Engineer: The target is acylphosphatase: MRRARVLVAGRVQGVGFRAATRERALALGLTGRVANRPDGRVVAEVQGPEAAVAAFLAWVRTGPPWARVERVEAEDLPPDPAETRFEIRPFPWGGAS

The starting nanobody, numbered sequentially like the target, is: DVQLVESGGGLVQAGGSLGLSCAASGTLSKYHVWGWYRQAPGKQREMVATSTSLGITDYADSAKGRFTISRDNAKNTVYLQMNSLKPEDTAVYYCNYRGIGSDTPSRDYWGQGTQVTVSS

Analyst: Nothing here is measured; every structure and every effect on binding is a model's prediction.

Engineer: Does the binder attach better after I100→F, in its CDR3?

Analyst: Yes, it is predicted to attach better, and this becomes the parent sequence. Both side chains rest against target L26 and G29, and the broader ring probably covers that patch more fully. The gain comes although binder S102 loses its hydrogen bond to target R22.

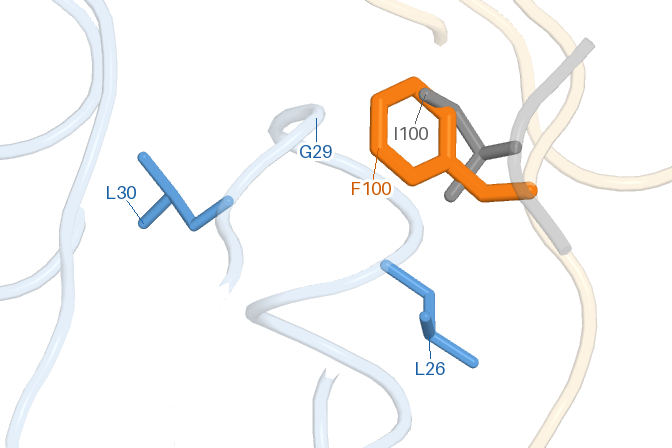
I100→F beside target L26, G29 and L30, with the old side chain gray, the new one orange and the target's residues blue. Only one of the repeated predictions is pictured each time, with dashes for its possible hydrogen bonds; some don't hold up in repeat predictions, and the text doesn't count them.

Engineer: Is binding worse or better with F100→L, D103→A and P105→S together?

Analyst: Worse, by prediction. Leucine keeps target G29 but loses L26. Alanine gives up the salt bridge to target R22 and a backbone hydrogen bond to R85, and serine loses proline's contact with R85. Binder S106 also loses a backbone bond with target T84, while binder L54 gains one with target A27. No single edit can be blamed.

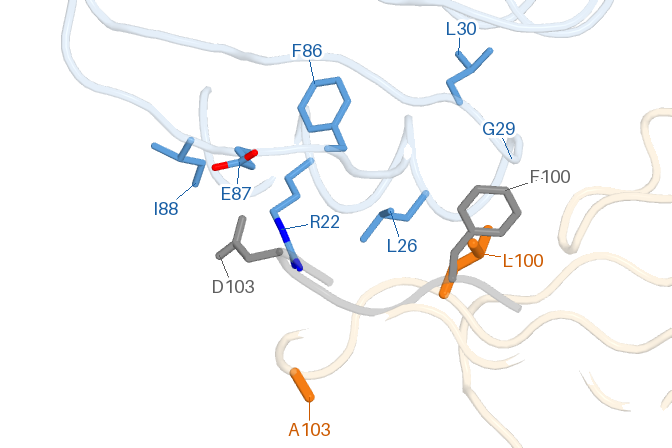
F100→L and D103→A, with target residues including R22, L26, G29 and F86.

Engineer: Does T104→E damage the interface?

Analyst: No, predicted binding holds, but without a gain the edit is not kept. Either side chain only grazes target T84 and R85, so the added charge appears to find no firm partner.

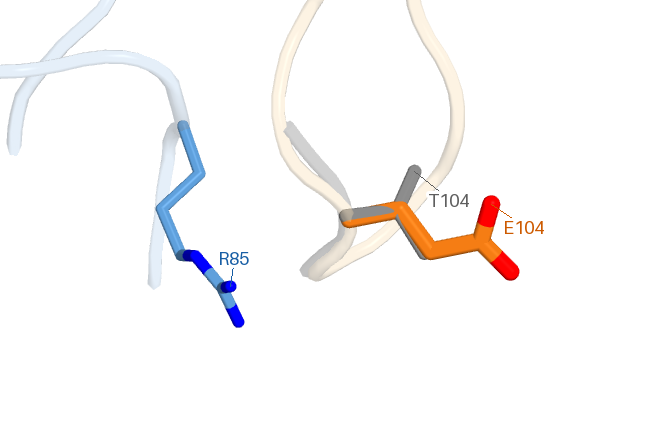
T104→E beside target R85.

Engineer: Is D103→Y bad news for binding?

Analyst: Yes, the prediction is bad news. Aspartate pairs with target R22 and bonds through its backbone to R85, whereas tyrosine merely brushes R85. A neutral ring seems a poor substitute for a negative charge near these arginines.

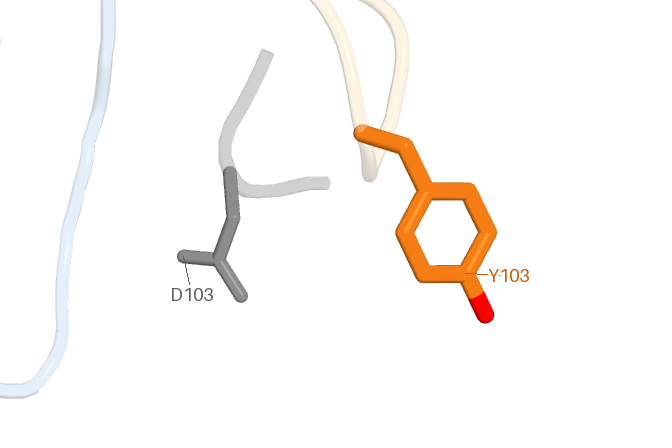
D103→Y, with the old binder laid onto the new pose.

Engineer: Does the binder attach better after G101→D?

Analyst: No, it is expected to attach about as before, and glycine stays. Both residues only skim target L26. A salt bridge appears between binder K30 and target E23, with no evident net benefit.

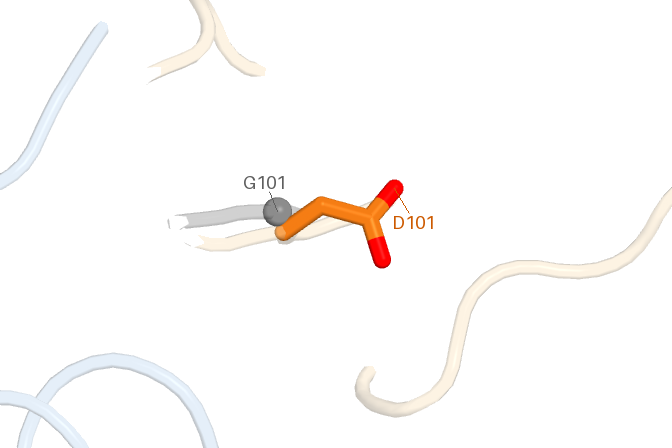
G101→D in the binder.

Engineer: In CDR2, is binding worse or better with L54→F?

Analyst: Far worse, in the model. Phenylalanine lies against target R24, A27 and L28 just as leucine does, and even adds a backbone hydrogen bond with A27. The contacts don't explain the drop, though the ring may be too bulky to sit comfortably against this helix.

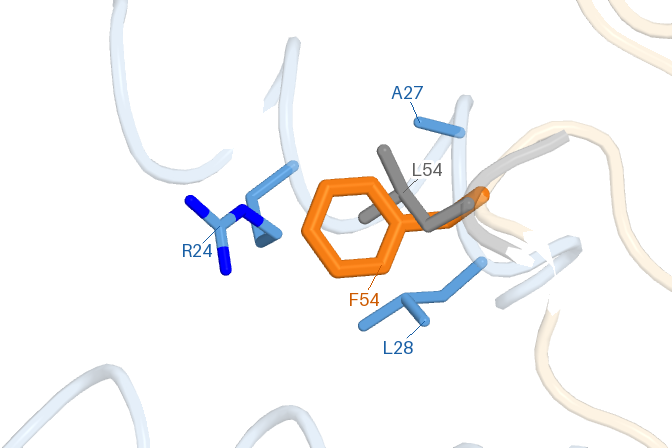
L54→F beside target R24, A27 and L28.

Engineer: Does the trial combining F100→N, G101→A and S106→R damage the interface?

Analyst: Yes, predicted binding suffers greatly. Polar asparagine hardly reaches target L26, where the ring covers both L26 and G29. Arginine loses serine's backbone bond with target T84 and makes only glancing contacts. Alanine settles against target R85, but binder P105 loses its contact there. The lost hydrophobic cover and loop anchoring could both contribute.

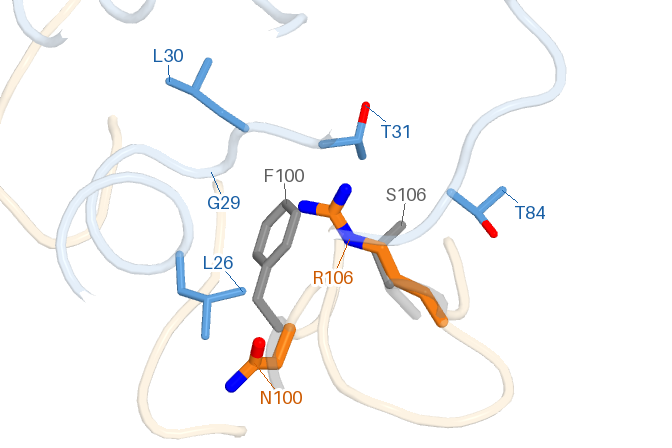
F100→N and S106→R, with target L26, G29, L30, T31 and T84.

Engineer: Are Y31→I, F100→L and G101→V bad news for binding?

Analyst: Yes, very bad news as modelled. In the parent sequence, Y31 in CDR1 hydrogen-bonds to target E23 and leans on L26 and A27, while binder F100 also covers target L26. The edited binder cannot be placed reliably, so its contacts are unknown. Removing both rings is a plausible cause, but the valine may matter too.

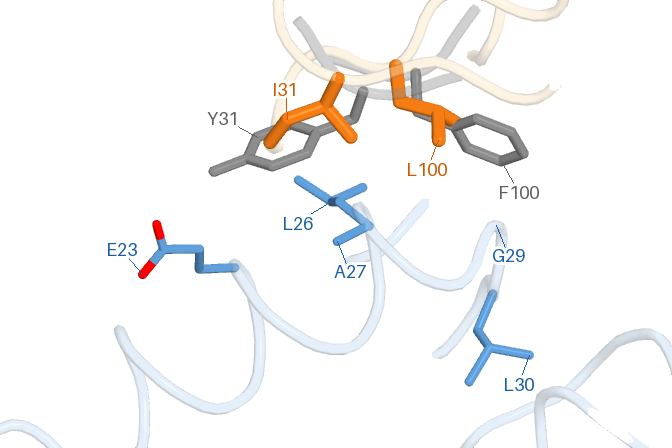
Y31→I and F100→L, with target E23, L26, A27, G29 and L30.

Engineer: Does the binder attach better after Y31→N, T52→I and F100→V?

Analyst: No, it is predicted to attach far less well. The same two rings go, along with the threonine that touches target L28. Again no trustworthy arrangement emerges, so the loss cannot be traced to particular contacts.

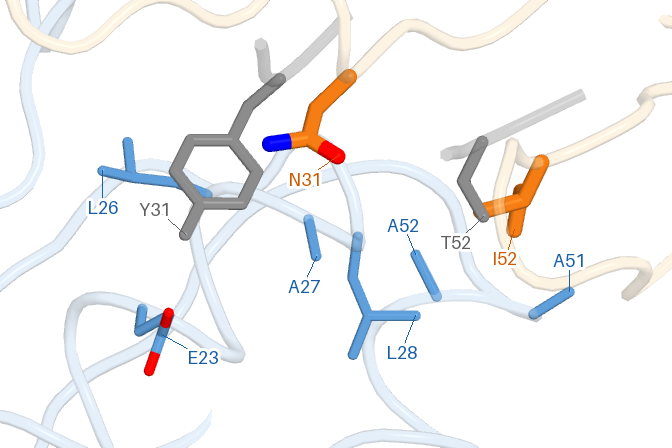
T52→I and Y31→N, with target residues including E23, L26, A27 and L28.

Engineer: Is binding worse or better with H32→Y, T52→N and F100→I?

Analyst: Neither; computed binding is about unchanged, and the parent sequence stays. Binder position 32 has no lasting contact either way. Asparagine keeps the contact with target L28 and adds a hydrogen bond to its backbone, while isoleucine still meets target L26 and G29. Since I100 alone fares worse than F100, the other edits may be making up for it.

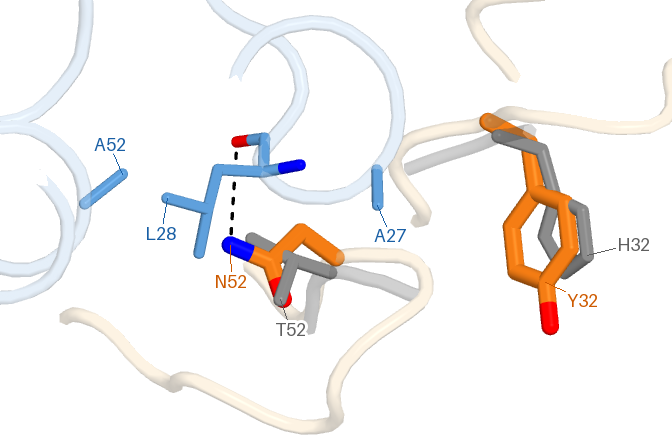
T52→N and H32→Y, with target A27, L28 and A52.

Engineer: Does D103→W damage the interface?

Analyst: Yes, binding is expected to suffer. Tryptophan lies against target R22 and keeps the backbone bond to R85, and binder S102 gains a backbone bond to target R22. But the salt bridge is gone, as with tyrosine, which suggests that bulk cannot replace the charge.

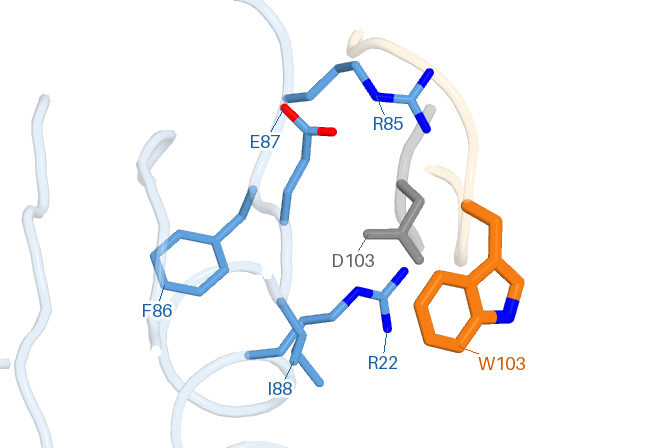
D103→W beside target R22, R85, F86, E87 and I88.

Engineer: Are Y31→H, T57→V and F100→N bad news for binding?

Analyst: Yes, the predicted loss is large. Histidine retains tyrosine's contacts, and valine, like threonine, only brushes target A51. Asparagine trades the ring's cover of target L26 and G29 for a hydrogen bond to the L26 backbone. Binder D103 loses its salt bridge to target R22, while binder K30 gains one to target E23. Both trials containing N100 fare badly, though neither isolates it.

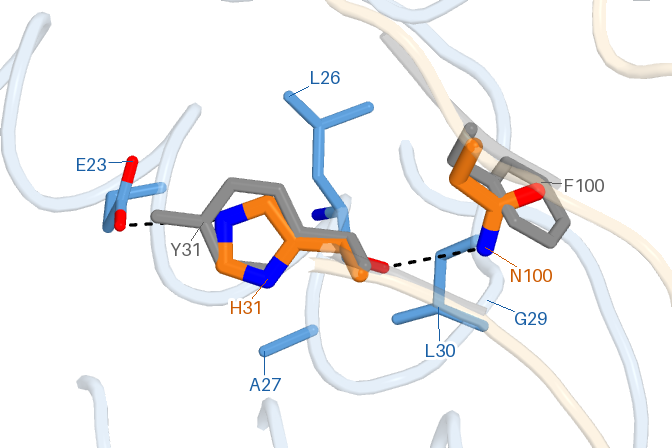
Y31→H and F100→N, with target E23, L26, A27, G29 and L30.

Engineer: Does the binder attach better after G101→S?

Analyst: No, about as before in the model, so the edit is dropped. Serine, like glycine, scarcely meets target L26, which fits a position at the rim of the interface.

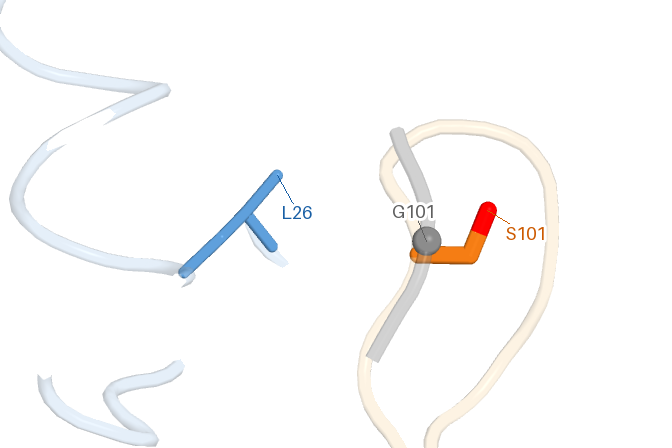
G101→S beside target L26.

Engineer: Is binding worse or better with T52→N alone?

Analyst: Better, by prediction, and the edit joins the parent sequence. Asparagine stays against target L28, and its amide reaches that residue's backbone with a hydrogen bond that threonine lacks. This presumably outweighs two lost contacts, binder I56 with target A55 and binder D58 with target A51.

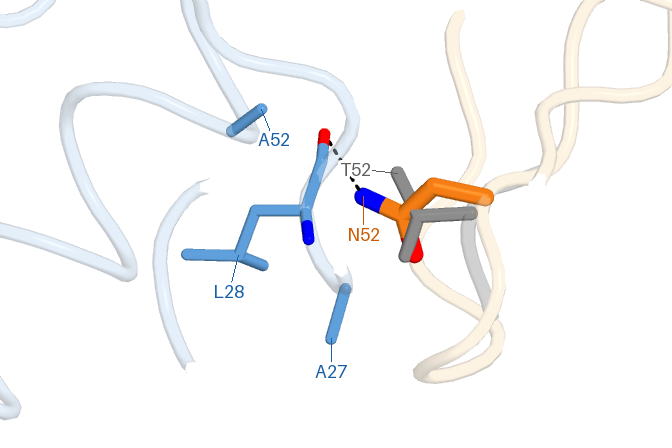
T52→N beside target A27, L28 and A52.

Engineer: Do G101→I, D103→E and P105→Y damage the interface?

Analyst: Yes, modelled binding suffers severely. Glutamate keeps the salt bridge to target R22, tyrosine touches target T84 as well as R85, and isoleucine loses only a faint contact with target L26. These contacts don't account for the result. Replacing glycine and proline may alter the shapes the loop prefers.

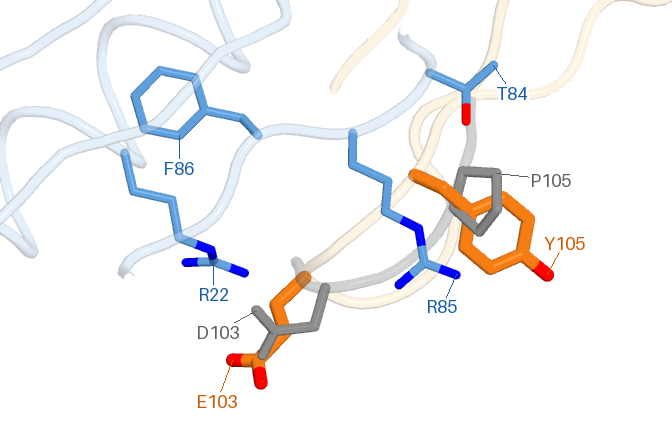
D103→E and P105→Y, with target R22, T84, R85 and F86.

Engineer: Are V33→L, S102→R and R107→K bad news for binding?

Analyst: No, the prediction is good news, and all three enter the parent sequence. Valine only grazes target G29, whereas the longer leucine reaches target P49. Arginine replaces a lightly engaged serine, forming a salt bridge with target E23 and lying along target R22 despite their like charges. Binder position 107 makes no stable contact either way. Elsewhere, binder D58 gains contacts with target E50 and A51, and binder L54 loses target R24. L33 and R102 look the likelier contributors, but neither is tried alone.

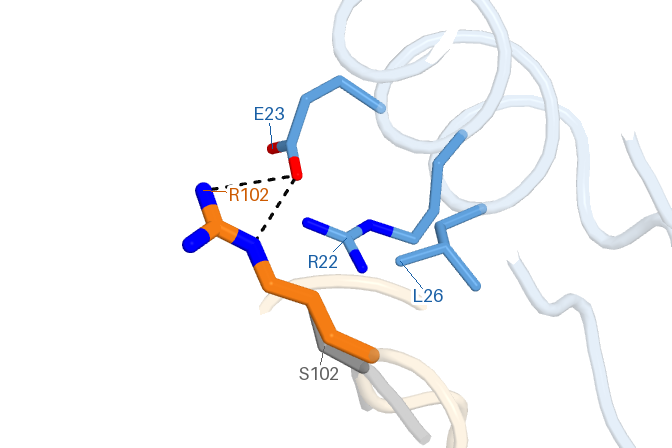
S102→R beside target R22, E23 and L26.

Engineer: Does the binder attach better after S53→G?

Analyst: No, it is predicted to attach far less well. The backbone hydrogen bond with target A27 survives, but serine's snug contact with that residue disappears. Glycine may also leave CDR2 too flexible.

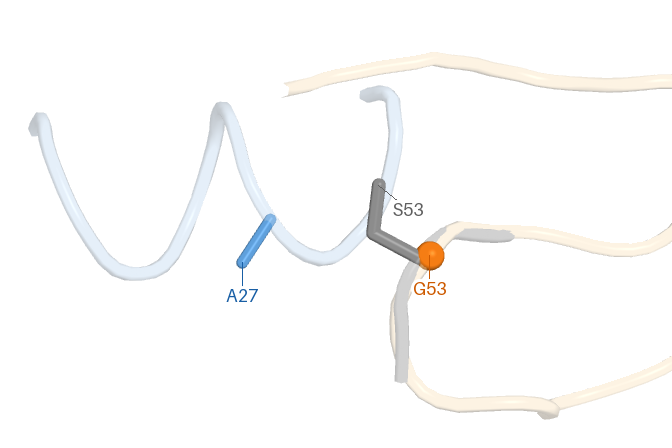
S53→G beside target A27.

Engineer: Is binding worse or better with L33→I, T50→V and I56→R?

Analyst: Far worse, as computed. In the parent sequence, L33 rests on target P49, binder T50 just brushes it, and binder I56 sits against target A51. The variant's placement is too uncertain to give contacts. A long, charged arginine may suit this nonpolar patch poorly, but the edits cannot be separated.

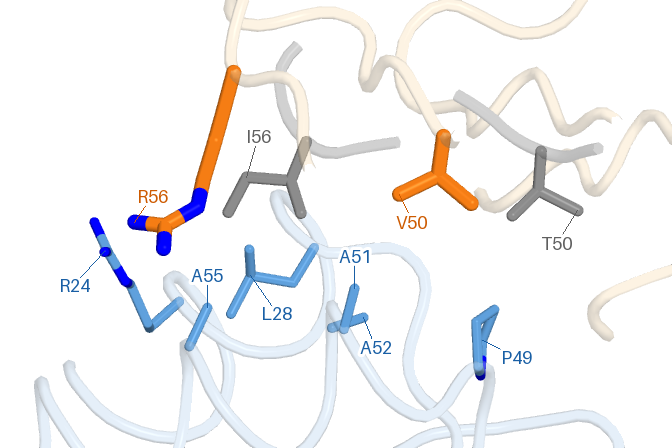
I56→R and T50→V, with target residues including L28, P49, A51 and A55.

Engineer: Does Y31→F damage the interface?

Analyst: Yes, predicted binding suffers, so tyrosine stays. Phenylalanine still covers target L26 and A27 and touches E23, but without the hydroxyl it cannot hydrogen-bond to E23. That bond is the likely difference.

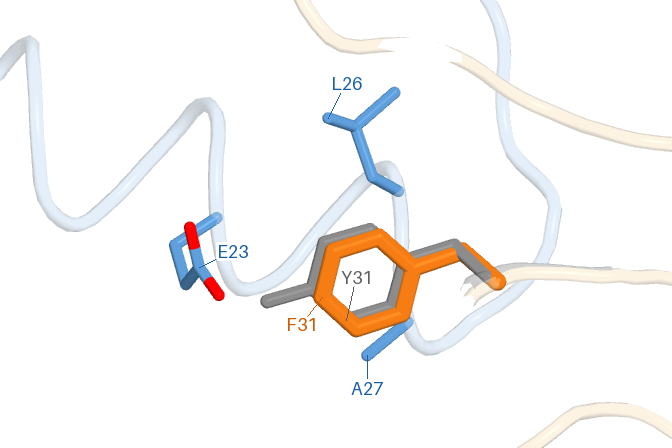
Y31→F beside target E23, L26 and A27.

Engineer: Which design is best overall?

Analyst: The one carrying V33→L, T52→N, I100→F, S102→R and R107→K. It is predicted to bind far better than the start, with a confidently modelled interface. Its sequence is: DVQLVESGGGLVQAGGSLGLSCAASGTLSKYHLWGWYRQAPGKQREMVATSNSLGITDYADSAKGRFTISRDNAKNTVYLQMNSLKPEDTAVYYCNYRGFGRDTPSKDYWGQGTQVTVSS

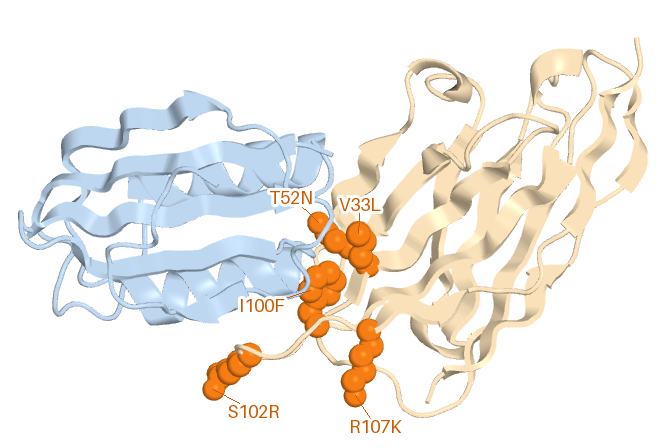
The whole final complex, with the target pale blue, the binder pale orange and the side chains that differ from the start as orange spheres.

Engineer: What does this target want from a binder?

Analyst: The predictions favor close cover of the target's helix from R22 to L28, and of G29 just beyond. That means a phenylalanine ring at binder position 100, and a tyrosine at 31 whose hydroxyl reaches target E23. In CDR2, they favor N52 bonding to the backbone of target L28, with binder S53 and L54 fitted against target A27.

They also favor aspartate at binder position 103, paired with target R22, while binder P105 and S106 hold against target R85 and T84. Binder L33, I56 and D58 meet the target's P49 to A51 stretch, and binder R102 pairs with target E23, though L33 and R102 are supported only as part of a group.

The predictions argue against aromatic residues at binder positions 54 and 103, glycine at 53 and removal of the hydroxyl at 31. Less certainly, they disfavor a small or polar residue at 100 and several bulky CDR3 edits at once. Serine or aspartate at 101 and glutamate at 104 are tolerated, but bring no predicted gain.